The target is General stress protein 17M-like domain-containing protein.

Target sequence: MKPAVKEFHDDTELMAEVRRQASSGISKHDLYVVSHDDDRTERVAGATDANEPADLNELVGTRYTKKGEELRAIFEEFDFSSDEASDLEEKLDHGKILLLINT

Starting minibinder sequence: SFRERVKKEIKEVVKNYGFKLSDEFIDAMIDHLMKYGVRFDIIKNKLLRSIETGEIKTVDQFFKVAKKLKKKYPEVLTDEFLEKLRKLAPNN

Predicted complex (target, then binder):
């Protein structure tokens, strides 16, 4: 079952949405922050106590040389199709930050 | 390191909500995370949520929730893995 996706250009708008989701009863353990920049993802996820997805390059038997390849693989692990993963990765390439809501 | 960060996260949740797991149990979860990546990370986060909400207060409840998740993720939550975790779990 694939997550709902909300996209933002502004990190503070994503942080506000995390607060709205939490106030509606959604656990922050069900929320994942994704951006094309690992430092941005870590900072925003840390500031909201949301998750960042597992780093696939830290895992045994996986290695991605381009961030876009890793990001598409991450989205496919969330059950997005190959085409959907490509579309989401393209949004990240254009500076968007995504909130995945995986209840 | 990634392993140390995840281990700290799991320990913090179990400590804050009074659920005790051995280092060996947590290490087995992290070993599984290293093998299955995002799919087990999702499962791990759902288990942590269940501890935070009080659905899991005992080891038996932990495995009850894990068995529900196994229906959705049978290739990740194998019987072998759950039996390994059960052997590492405290009796409570």
């Amino acid at each position: 079952m694939k997550p709902a996706v909300k996209e933002f250009h502004d990190d503070t708008e994503l942080m506000a949405e995390v607060r709205r989701q939490a106030s509606s009863g959604i656990s922050k353990h069900d929320l994942y922050v994704v951006s094309h920049d690992d430092d941005r993802t870590e900072r925003v996820a840390g500031a909201t106590d949301a998750n960042e997805p597992a780093d696939l390059n830290e895992l045994v038997g996986t290695r991605y040389t381009k961030k876009g390849e890793e990001l598409r693989a991450i989205f496919e692990e969330f059950d997005f199709s190959s085409d959907e993963a490509s579309d989401l990765e393209e949004k990240l390439d254009h500076g968007k930050i995504l909130l995945l809501i995986n209840t | 390191s990634f392993r140390e960060r995840v281990k700290k996260e799991i320990k913090e949740v179990v400590k804050n909500y009074g659920f005790k797991l051995s280092d060996e149990f947590i290490d087995a979860m992290i070993d599984h995370l290293m093998k299955y990546g995002v799919r087990f990370d999702i499962i791990k986060n759902k288990l942590l949520r269940s501890i935070e909400t009080g659905e899991i207060k005992t080891v038996d409840q932990f495995f009850k929730v894990a068995k529900k998740l196994k229906k959705k993720y049978p290739e990740v939550l194998t019987d072998e893995f759950l039996e390994k975790l059960r052997k590492l779990a405290p009796n409570n």

All structures and binding outcomes here are computational predictions, not measurements.

Trial 1 makes the mutation N45E in the starting binder, our first template, and is predicted to impair binding severely. N45, on helix 3, lies against target H29 and hydrogen bonds to target Y32. With glutamate there, the binder has no reliable placement. A longer, charged side chain that cannot donate a hydrogen bond is probably a poor substitute for the neutral amide.

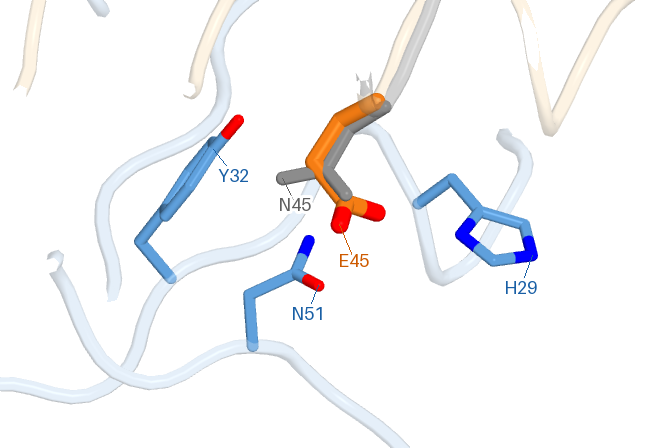
N45E with target H29, Y32 and N51; in close-ups the old side chain is gray, the new one orange and target residues blue. Here and below, any dashes link polar atoms that lie close in one sampled model; the text counts only contacts that most of the models share.

Trial 2, M34E on helix 2, ranks higher. The methionine touches target L59, whereas the glutamate has no lasting partner. The binder shifts: its F2 and D41 leave target A54, its V38 and D41 meet target Y64, and its N45 settles against target Y32. The benefit may therefore come from repositioning more than from the glutamate itself. M34E joins the template.

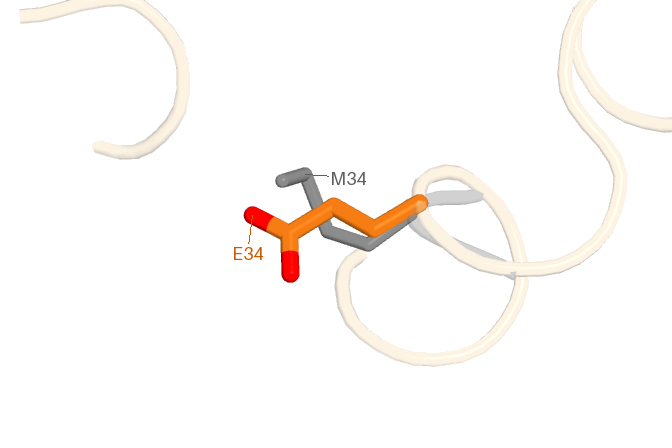
M34E on the binder, with no target residue near enough to draw.

Trial 3 introduces R49Y on helix 3, and the predicted effect is strongly negative. R49 rests against target S27 and D30 and forms a salt bridge with the latter. Tyrosine replaces a flexible, positive side chain with a neutral ring, and no dependable model of the complex emerges. Loss of the charge pair is a likely cause.

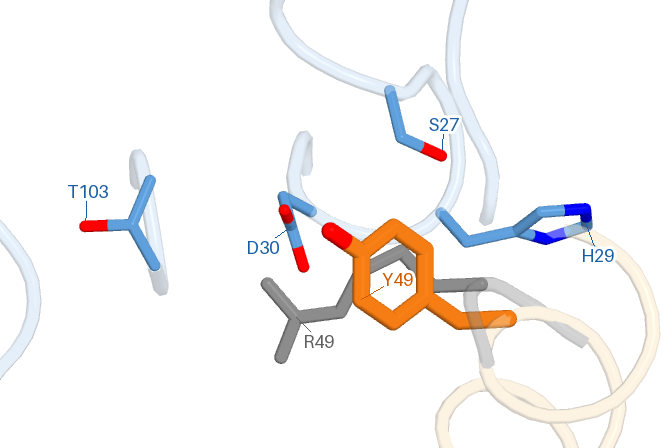
R49Y with target S27, H29, D30 and T103.

Trial 4 tries R49M, which is predicted to bind far worse than the template. Methionine keeps much of arginine's length and flexibility but cannot form the salt bridge with target D30, and the binder's placement is again uncertain. Since a ring and a flexible chain fare alike, shape alone seems insufficient here.

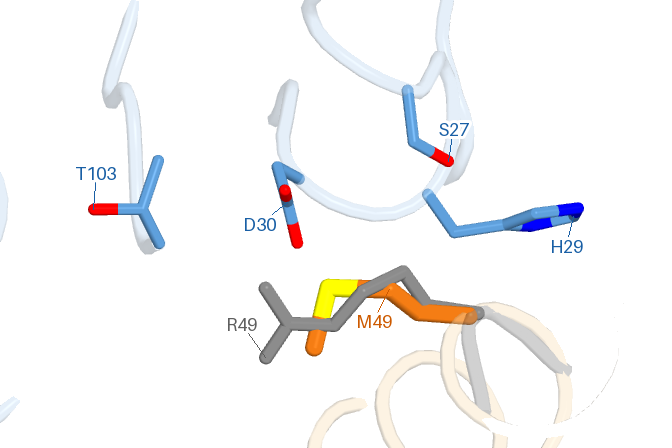
R49M with target S27, H29, D30 and T103.

In trial 5, R39Y on helix 3 is predicted to destabilize the complex greatly. R39 lies along target E77 and pairs with its negative charge, while the tyrosine variant cannot be placed with confidence. A long, positive side chain plausibly suits this acidic neighbor better than an aromatic ring does.

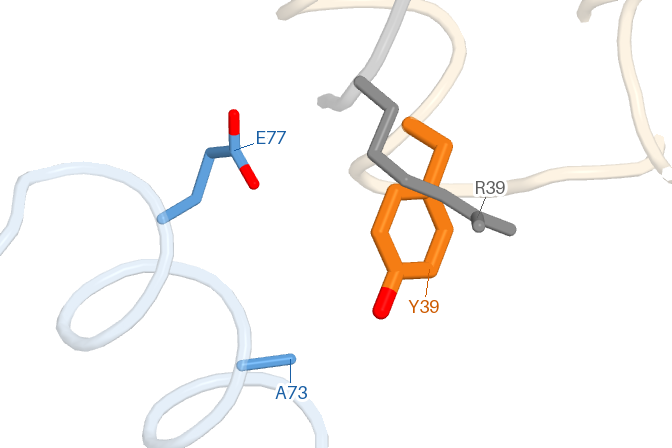
R39Y with target A73 and E77.

Trial 6, L48V on helix 3, ranks much lower. L48 presses against the ring of target H29, and with valine the binding arrangement becomes unclear. Both residues are hydrophobic, but valine is shorter and branches next to the backbone, which helices tolerate less well. Either lost reach or a less stable helix could be responsible.

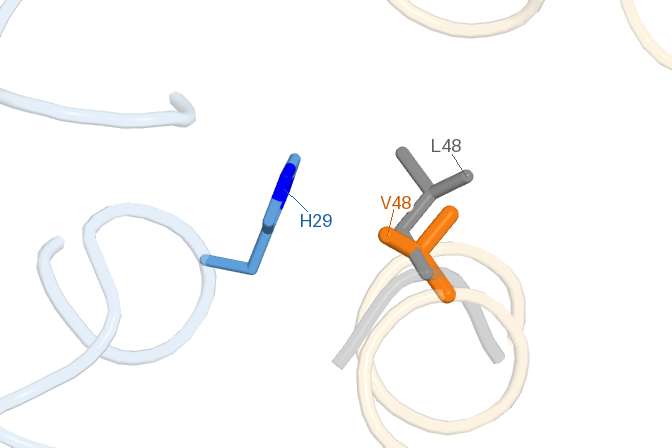
L48V with target H29.

Trial 7 places Y73R in a binder loop and is predicted to impair binding. Y73 has no persistent contact with the target. The arginine forms salt bridges with target E77 and D79 and hydrogen bonds to the E77 backbone. These gains do not explain the result. In general, exposed charges already interact well with water, so a new salt bridge need not bring a net benefit.

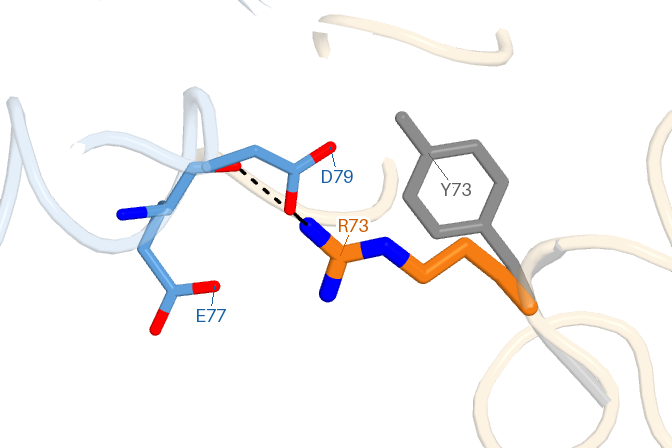
Y73R with target E77 and D79.

With V38I on helix 3, the trial 8 design is predicted to bind worse. V38 nestles among target Y64, I74, E77 and F78. Isoleucine loses I74 from this set, and the neighboring binder R39 loses its salt bridge with target E77. That a larger residue gives up contact suggests a snug site, where even an extra carbon disturbs the fit.

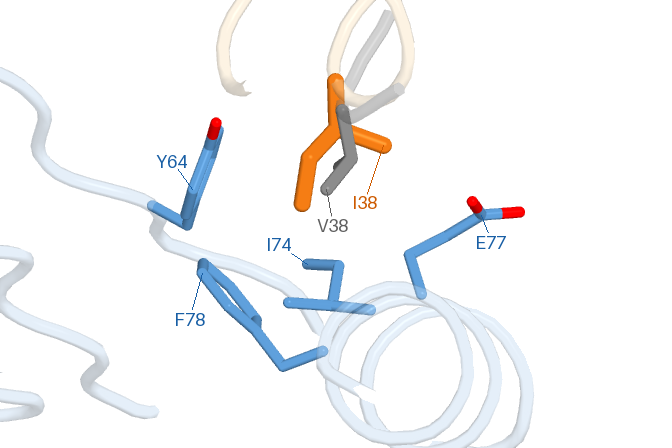
V38I with target Y64, I74, E77 and F78.

Trial 9 makes N45T, with a large negative predicted effect. In the current template, N45 touches target H29 and Y32 and hydrogen bonds to target Y32 and T62. The threonine variant yields no trustworthy bound structure. Threonine is neutral and polar, so avoiding a charge is apparently not enough: the reach and geometry of asparagine's amide probably matter too.

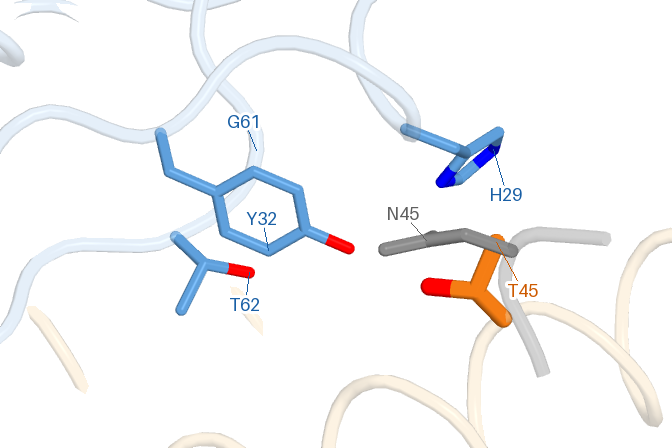
N45T with target H29, Y32, G61 and T62.

Trial 10 combines F2M on helix 1 with D41E on helix 3 and is predicted to improve binding greatly. F2 has no stable contact in the template, and M2 only grazes target A54 and E58. Position 41 changes partners: aspartate hydrogen bonds to target Y64, whereas glutamate lies against target Y32, P53 and A54 and hydrogen bonds to the A54 backbone.

The binder also shifts. Its V38 trades target Y64 for P53, while its N45 hydrogen bonds to target N51 in place of T62 and no longer packs against target Y32. Glutamate's extra methylene plausibly supplies the reach to this target loop, but neither mutation is tested alone, so the credit belongs to the pair. Both enter the template alongside M34E.

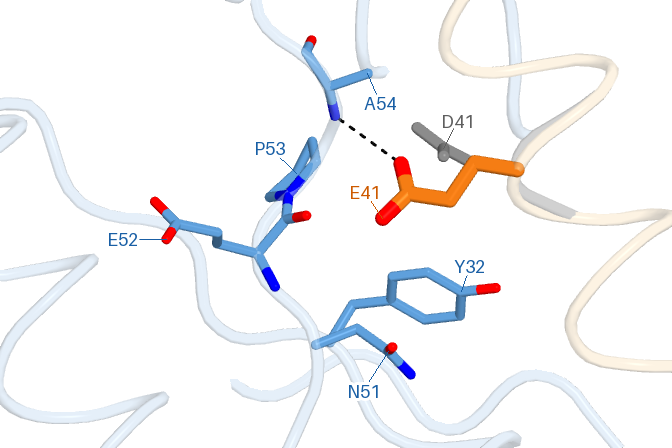
D41E with target Y32, N51, E52, P53 and A54.

In trial 11, E9D on helix 1 is predicted to stabilize the complex. E9 simply touches target H29. Aspartate keeps that contact, adds a hydrogen bond to H29 and forms a salt bridge with target K28. Elsewhere, binder V38 gains contact with target L56. The charge is unchanged, so the shorter side chain probably holds its carboxylate in a more useful place. E9D is carried forward.

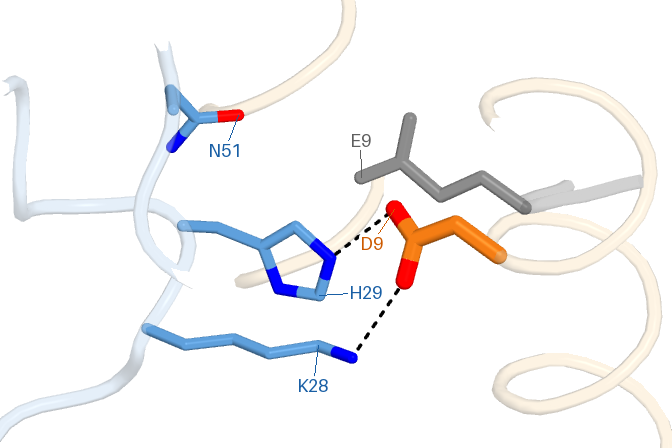
E9D with target K28, H29 and N51.

Trial 12 pairs E12D on helix 1 with R49Y and ranks far lower than the updated template. E12 only brushes target K28, and D12 has no regular partner. Y49 still touches target S27, but the packing and salt bridge that arginine makes with target D30 are gone. Given its effect alone in trial 3, R49Y is the likelier cause, while the effect of E12D remains unknown.

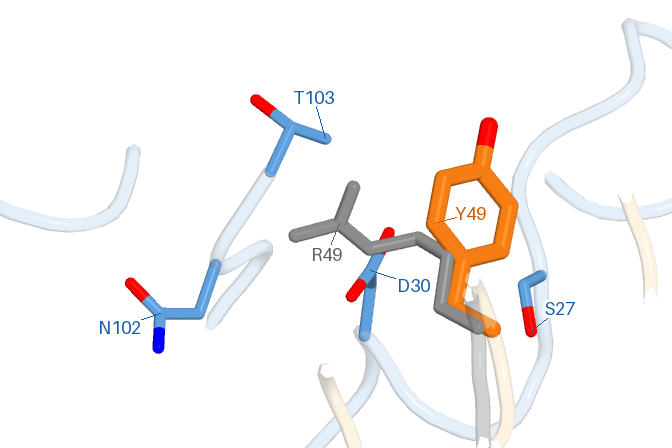
R49Y with target S27, D30, N102 and T103.

Trial 13 brings together G37I, in the loop before helix 3, and N45T; the design is predicted to bind much worse. In the template, G37 skims target A54 and D55, and N45 touches target H29 while hydrogen bonding to target Y32 and N51. The variant has no well-defined placement. N45T may be enough to account for this, as trial 9 suggests, although a bulky replacement for glycine could also strain the loop.

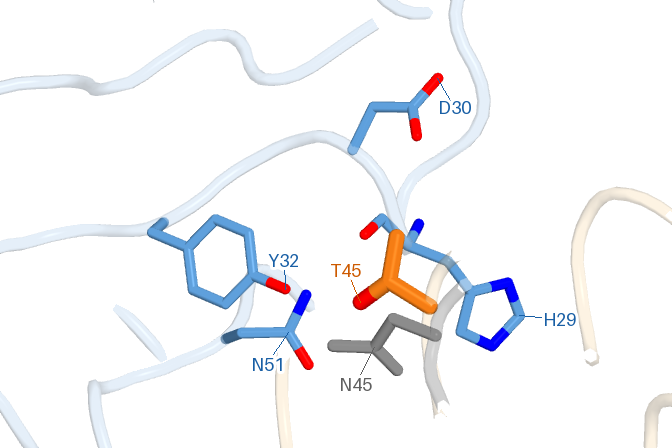
N45T with target H29, D30, Y32 and N51.

Trial 14, R5Y on helix 1 together with R39F, is predicted to destabilize the complex severely. R5 forms a salt bridge with target E52, whereas Y5 rests on target N57. R39 touches target E77 without a salt bridge in this template, and F39 keeps that contact. The binder moves, and its V38 leaves target P53, L56 and E77 for Y64, while its E41 and N45 gain packing against target T62 and Y32, respectively. The lost charge pair and the displaced valine may both contribute, but the mutations cannot be judged separately.

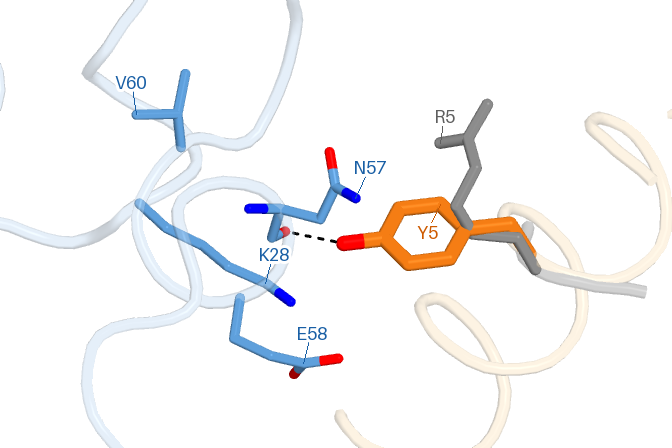
R5Y with target K28, N57, E58 and V60.

For trial 15, I42N on helix 3, the predicted effect is strongly negative. I42 makes a hydrophobic contact with the ring of target F78, and the asparagine variant finds no convincing position on the target. A polar amide would give up contact with water while gaining little from that ring, which likely explains the preference for a nonpolar side chain.

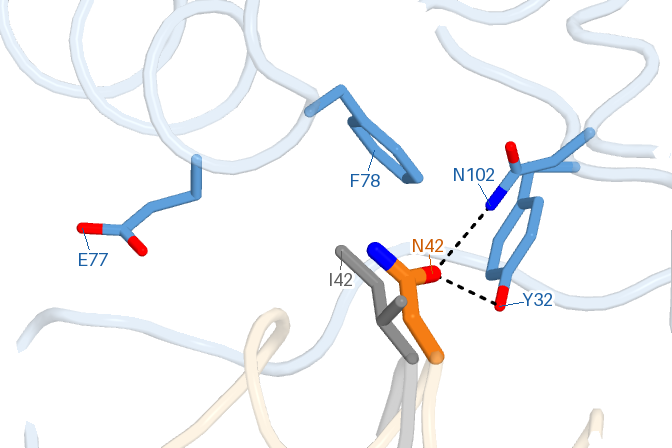
I42N with target Y32, E77, F78 and N102.

Trial 16 makes E75D in a binder loop and leaves predicted binding essentially unchanged. Neither side chain engages the target consistently. The same shortening that helps at position 9 seems immaterial where there is no partner to reach, and the template keeps E75.

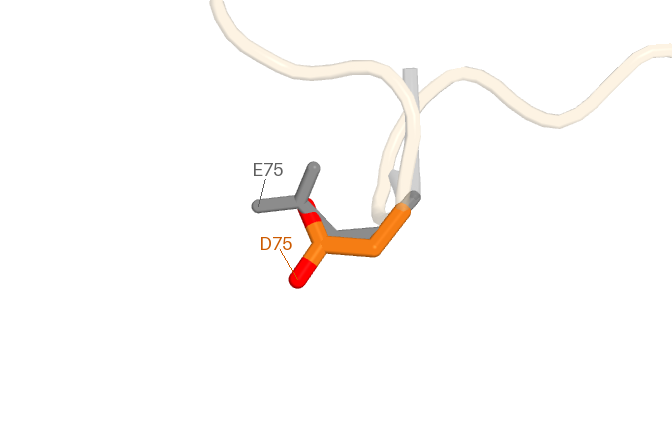
E75D on the binder, with no target residue near enough to draw.

The best design overall is the template from trial 11, carrying F2M, E9D, M34E and D41E. It is predicted to bind far better than the starting design, and its interface is modelled with confidence.

Final sequence: SMRERVKKDIKEVVKNYGFKLSDEFIDAMIDHLEKYGVRFEIIKNKLLRSIETGEIKTVDQFFKVAKKLKKKYPEVLTDEFLEKLRKLAPNN

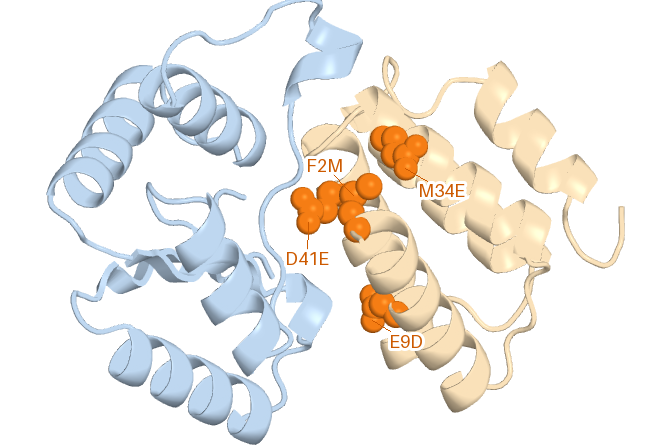
The whole final complex, with the target pale blue, the binder pale orange and side chains that differ from the start as orange spheres.

The predictions favor a binder whose helix 3 carries the interface, beginning with closely fitted hydrophobic residues. Binder V38 sits among target P53, L56, E77 and F78, and valine is preferred to the larger isoleucine. Binder I42 supplies a nonpolar surface for target F78, and binder L48 reaches target H29, where valine is a poor replacement.

On the same helix, they favor asparagine at 45 for hydrogen bonds to target Y32 and N51, arginine at 49 for the salt bridge with target D30, and arginine at 39 beside target E77. Glutamate at 41, which reaches the backbone of target A54, is favored in combination with methionine at 2. On the binder's other helices, aspartate at 9 suits target K28 and H29, and glutamate at 34 seems to help indirectly.

Other contacts in the final model are not tested individually: binder R5 and K72 form salt bridges with target E52 and D79, respectively, binder Y36 lies against target L59, and binder E52 hydrogen bonds to target S27 and H29.

The predictions argue against tyrosine or methionine at binder position 49, aromatic rings at 39, a polar amide at 42, glutamate or threonine at 45, and arginine at 73 despite its added salt bridges. Throughout, they favor matching side-chain length as carefully as charge and polarity, since at this interface a single carbon can move predicted binding in either direction.